Researcher: The target is sirohydrochlorin ferrochelatase from Planctomycetia, possibly a single domain of it.

Target sequence: MNAPRETLKARVGADESVGIIVVDHGSRRDASNALLLEVAELFRRQSGMEIVEPAHMELAEPSIATAFDRCVERGAKRVVVMPYFLGPGRHWDQDIPALSAKAAARHPGVSHLVTAPLGIDPLIAAVMEDRIAVCLTNAAGAEAACNACGDGGRCRGS

Starting minibinder: SVRFDVDGLTIEYEVEGNVIYVDIENTDEELLEERADQAEEVIKKVLDEIEGLEGASVEKVDDAFSAYDVISNGKEYMLFQFINEGYIRIRRQ

Computed backbone of the complex, before any changes:
Amino acid sequence: MNAPRETLKARVGADESVGIIVVDHGSRRDASNALLLEVAELFRRQSGMEIVEPAHMELAEPSIATAFDRCVERGAKRVVVMPYFLGPGRHWDQDIPALSAKAAARHPGVSHLVTAPLGIDPLIAAVMEDRIAVCLTNAAGAEAACNACGDGGRCRGS
Amino acid sequence: SVRFDVDGLTIEYEVEGNVIYVDIENTDEELLEERADQAEEVIKKVLDEIEGLEGASVEKVDDAFSAYDVISNGKEYMLFQFINEGYIRIRRQ
Repeated sequence: MNAPRETLKARVGADESVGIIVVDHGSRRDASNALLLEVAELFRRQSGMEIVEPAHMELAEPSIATAFDRCVERGAKRVVVMPYFLGPGRHWDQDIPALSAKAAARHPGVSHLVTAPLGIDPLIAAVMEDRIAVCLTNAAGAEAACNACGDGGRCRGS
Repeated sequence: SVRFDVDGLTIEYEVEGNVIYVDIENTDEELLEERADQAEEVIKKVLDEIEGLEGASVEKVDDAFSAYDVISNGKEYMLFQFINEGYIRIRRQ
């Protein structure tokens, strides 16, 4: 990255009592569900936001309802639901908004909104570029550590 | 796991933790789409075959595509239906 982005906390301001829910679909696989928790923690640290809760739409705790409750218990007066999905679909169009509204109904006086998913963004393309560059370096025999795979193997073509 | 038939669907379910996994063995896309158009009726019949959920009340979550509230014997569940894709997931709240 050329210049660091201004953090979300700086953009929102210290006076906002905002809670963030980072939500994925949920999975039967515990490892997949645990990955979202790591994403939410990374987001909390980078964004500067104090109230960040992970959630799964289905199949696993914490649910959207649980995460919403946690945000409110921690002092949130506005809850922003951020779908950790690559693109739109029925989950983004209908289910996440409906489940979020249902959760919010238990907390009068707390506002909420649901963002678009990750989608198309130059920052997403930059992540892909970095990942590809590391893998190509490893495939050419130059040793570069891969944050996703550790010390290699998966970067090798067939 | 437990198998049964509902409206021409061959269904198997298993319970893992607080989630009930309902899978539809049929692969006929036209049949699955037809049954998905009748989702609430199919859901009620499926619930009647699941131990502890017989006679459950079923109510669609507002504007949801797939989500339903299910209440049985004072216990609350969230049901997600993707009958057109061959599955239903039921999570205890």

Modeller: Every verdict on binding comes from a predicted interface score, so structures and outcomes alike are computed, not measured.

Researcher: What does R91S do, on the binder's seventh strand?

Modeller: Predicted affinity is lower. Arg91 lies against the target's Leu59 and Ala60 and forms a salt bridge with its Glu61. The mutant cannot be placed reliably, but serine presumably lacks the reach and charge for that job.

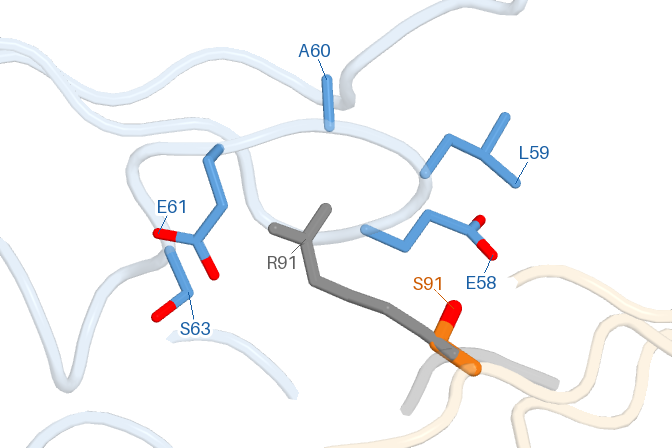
R91S is shown near target Leu59, Ala60 and Glu61, with the old side chain gray, the new one orange and target residues blue. Here and below, any dashes link polar atoms that lie close in one sampled model; the description keeps to bonds found in a majority of the models.

Researcher: And F65P, in a binder loop?

Modeller: It is expected to be a much weaker binder. Phe65 rests on the target's Arg90 and Gln94, and its backbone hydrogen-bonds to target Asp95. No dependable pose emerges. Proline has neither an aromatic ring nor a backbone NH, and may also distort the loop.

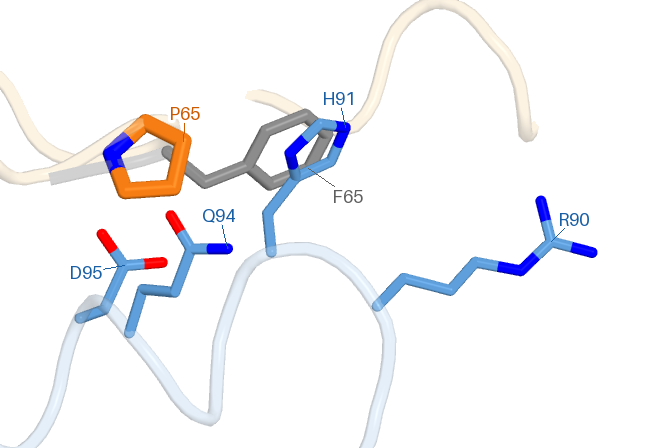
F65P is shown with target Arg90, His91, Gln94 and Asp95.

Researcher: What about F65Y/N84D, both in loops?

Modeller: This mutant is superior by the score and becomes the incumbent. Tyr65 keeps the backbone bond to target Asp95 and the contact with Gln94, while trading Arg90 for His91. Binder Asn84 only grazes target Arg90, whereas the negative Asp84 forms a salt bridge with it. Either edit could be responsible.

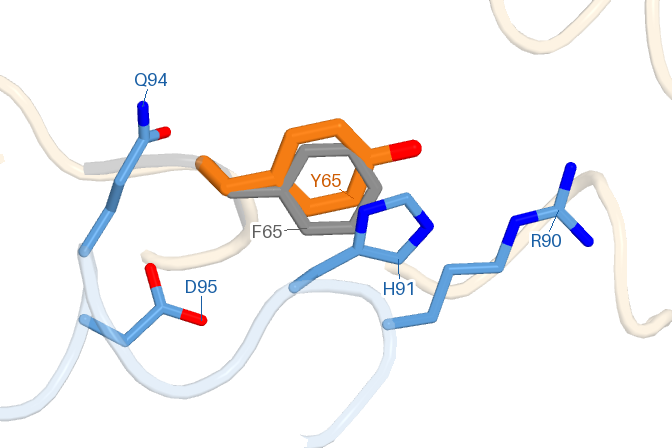
F65Y is shown beside target Arg90, His91, Gln94 and Asp95.

Researcher: How does R91S fare on this background?

Modeller: It is again predicted to be damaging. Serine loses the salt bridge to target Glu61 and scarcely reaches Leu59. The binder's Val19 and Val61 also come off the target's Leu59 and Lys102, respectively.

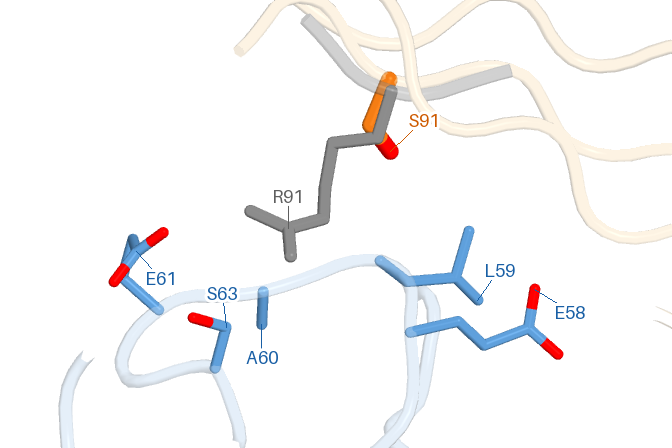
R91S is shown along the target loop from Glu58 to Ser63.

Researcher: And R89S, on the same strand?

Modeller: Predicted affinity is higher, and the edit is kept. Arg89 leans on target Leu59, while Ser89 hydrogen-bonds to target Glu58, against which binder Phe82 now packs too. A small hydrogen-bond donor seems to fit this spot better than a long cation.

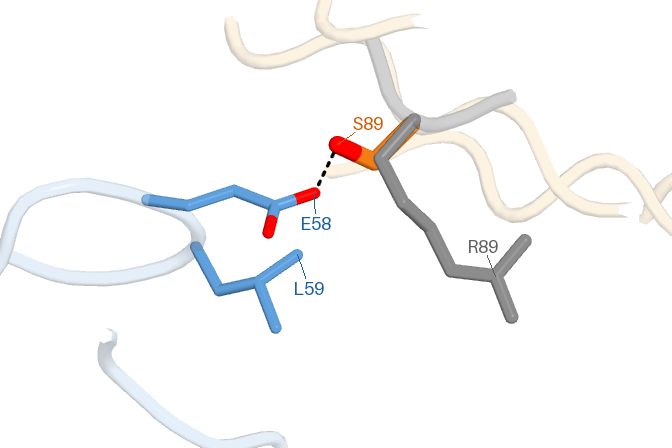
R89S is shown with target Glu58 and Leu59.

Researcher: What happens with M78F/S89E, on strands six and seven?

Modeller: It is far inferior to the incumbent by the score. Phe78 meets target Leu99, which Met78 only brushes. Glu89 touches target Leu59 but replaces the hydrogen bond to Glu58 with a like charge nearby. Binder Phe80 and Arg91 lose some packing, although binder Glu33 pairs with target Arg90. Repulsion is a plausible cause, but the edits are not separated.

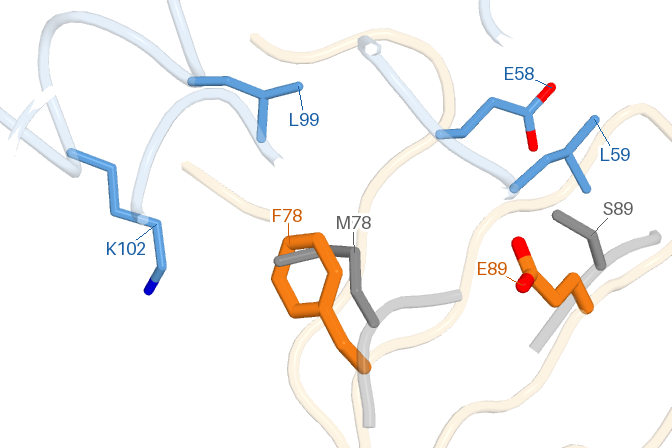
M78F/S89E is shown with target Glu58, Leu59, Leu99 and Lys102.

Researcher: And V19M/F82L, on strands three and six?

Modeller: A weaker binder is expected. Met19 contacts target Leu59 as valine does, while Leu82 keeps the contact with target His91 but loses Glu58. Binder Asn18 and Tyr21 gain hydrogen bonds to target Glu61 and the Leu59 backbone, yet binder Arg91 loses its packing and salt bridge there. That may be a poor exchange, though neither edit can be singled out.

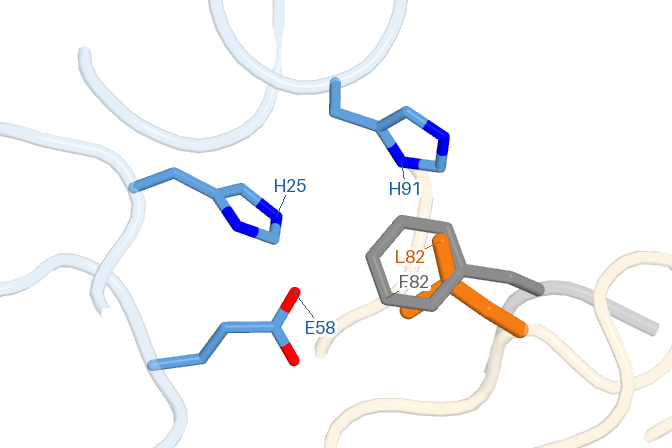
F82L is shown with target His25, Glu58 and His91.

Researcher: What does D69Y do, on strand five?

Modeller: It is predicted to be severely damaging. Asp69 forms a salt bridge with Lys102 on a target helix. The mutant's placement is uncertain, but a bulky neutral ring cannot supply that charge pairing.

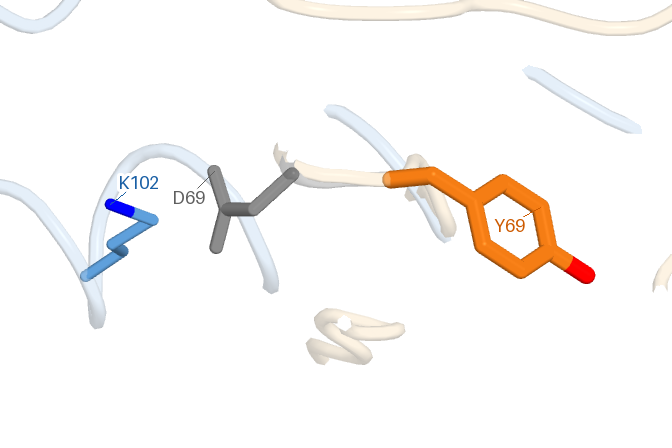
D69Y is overlaid on the earlier design's pose near target Lys102.

Researcher: And F80R, on strand six?

Modeller: Predicted affinity is much lower. Phe80 sits against the target's Met57, Glu58 and Leu99. Arginine adds salt bridges to Glu58 and Asp95 and a hydrogen bond to the Met57 backbone, but leaves Leu99, and binder Arg91 slips off target Leu59 and Ala60. Even with other contacts gained, the new bonds probably cannot repay the cost of drawing a charge out of water into a partly hydrophobic site.

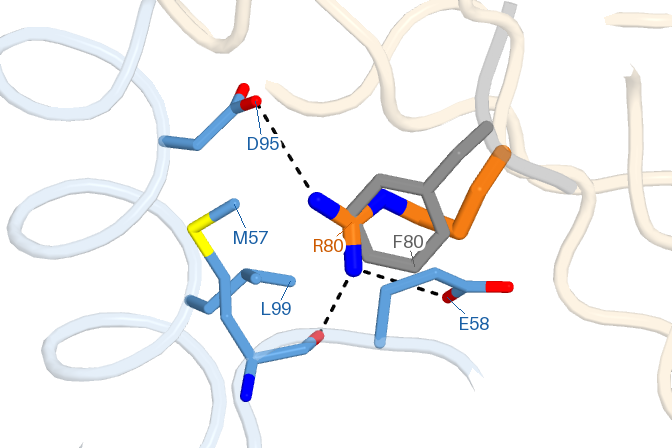
F80R is shown among target Met57, Glu58, Asp95 and Leu99.

Researcher: How about S66K/R91V, in a loop and on strand seven?

Modeller: By the score it is far inferior. In the incumbent, Ser66 bonds to target Asp95 through both backbone and side chain, and Arg91 lies along target Leu59, Ala60 and Glu61. Both anchors are probably disturbed, but with no trustworthy pose and two edits, the share of S66K is unclear.

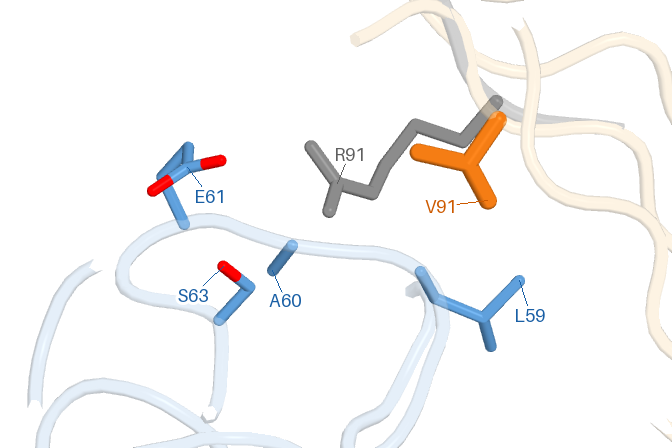
R91V is overlaid on the earlier design's pose beside target Leu59, Ala60 and Glu61.

Researcher: What about F82G?

Modeller: This mutant is expected to be a weaker binder. Phe82 covers the target's Glu58 and His91, whereas glycine makes no lasting contact. As with leucine, less coverage of this patch may be the reason.

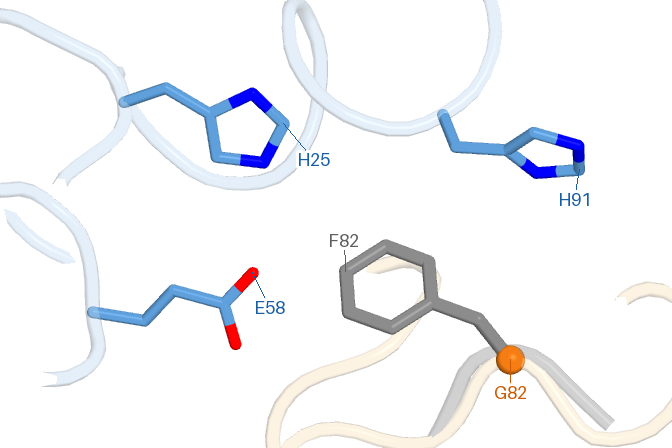
F82G is shown with target His25, Glu58 and His91.

Researcher: And Y21F, on strand three?

Modeller: It is inferior by the score. Both rings lie against target Arg28, and phenylalanine even adds target Leu59. The contacts don't explain why removing the hydroxyl hurts.

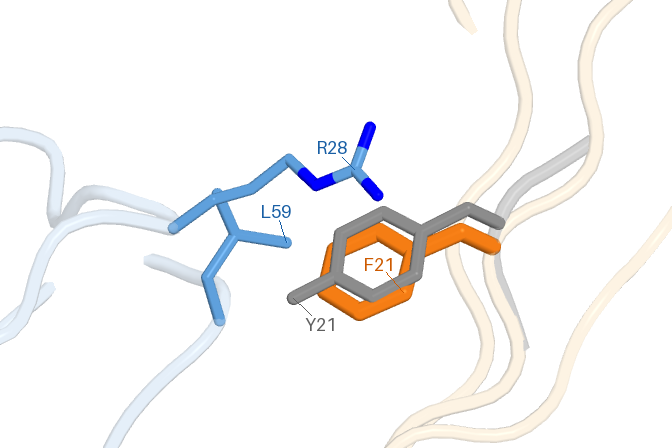
Y21F is shown with target Arg28 and Leu59.

Researcher: What does the loop edit D63N do?

Modeller: It is predicted to be advantageous and joins the incumbent. Asp63 only skims the target's Gln94 and Ala98, while Asn63 makes a backbone hydrogen bond to Gln94. Binder Glu33 also gains a salt bridge with target Arg90. Removing the charge may let the loop settle against the target helix.

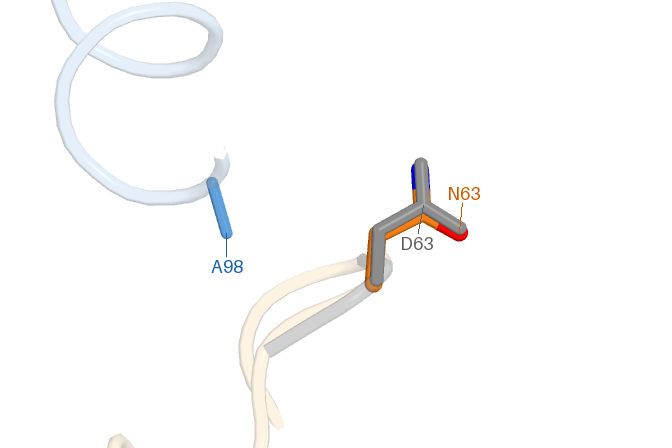
D63N is shown near target Ala98.

Researcher: And Y21K?

Modeller: The expectation is a much weaker binder. A positive charge replaces the ring beside target Arg28. Binder Glu14 and Glu16 lose their salt bridges to that arginine, although binder Asp23 gains one, and the Glu33 bridge to target Arg90 also goes. Repulsion and lost packing are likely causes.

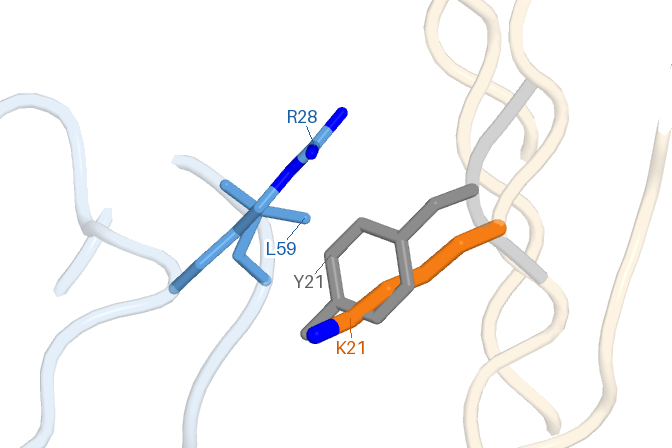
Y21K is shown beside target Arg28 and Leu59.

Researcher: How does A67F fare, on strand five?

Modeller: Its predicted affinity is far lower. Ala67 lightly touches the target's Asp95 and Leu99, and the mutant has no well-defined binding position. There may simply be no room for a ring.

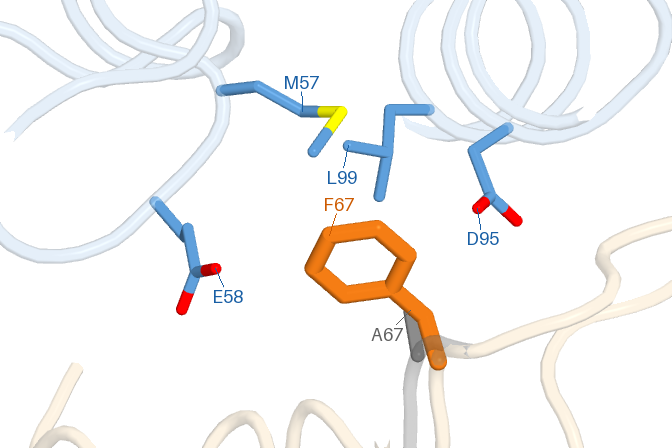
A67F is shown with target Met57, Glu58, Asp95 and Leu99.

Researcher: And D69W?

Modeller: That edit is predicted to be very damaging. The pose is unresolved, but tryptophan, like tyrosine, removes the charge that pairs with target Lys102. Added bulk could also matter in both cases.

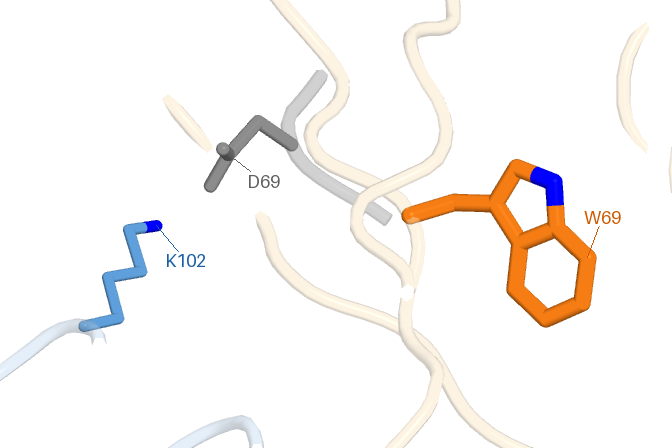
D69W is overlaid on the earlier design's pose beside target Lys102.

Researcher: Which design ranks highest overall?

Modeller: The one carrying D63N/F65Y/N84D/R89S, which is expected to be a much stronger binder than the start.

Its sequence: SVRFDVDGLTIEYEVEGNVIYVDIENTDEELLEERADQAEEVIKKVLDEIEGLEGASVEKVDNAYSAYDVISNGKEYMLFQFIDEGYISIRRQ

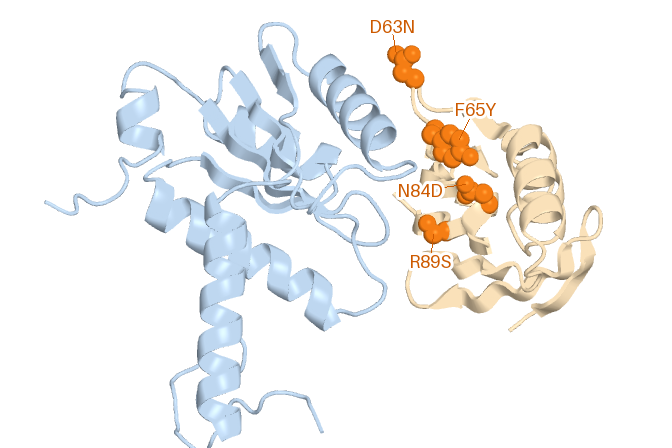
The final complex shows the target in pale blue, the binder in pale orange and the side chains that differ from the start as orange spheres.

Researcher: So what does this target want from a binder?

Modeller: The predictions favor aromatic packing supported by complementary charges. The binder's rings are Phe80 against target Met57, Glu58 and Leu99, Phe82 against His25, Glu58 and His91, Tyr65 against His91 and Gln94, and Tyr21, hydroxyl included, against Arg28. Binder acids meet the target's basic residues: Glu14 and Glu16 at Arg28, Glu33 and Asp84 at Arg90, and Asp69 at Lys102. Binder Arg91 supplies a long positive side chain for target Glu61, and the neutral polar Asn63, Ser66 and Ser89 hydrogen-bond to target Gln94, Asp95 and Glu58, respectively.

On the binder, the predictions disfavor proline at 65, large rings at 67 or 69, positive charge at 21 or 80, shortened side chains at 82 or 91, and probably an acid at 89.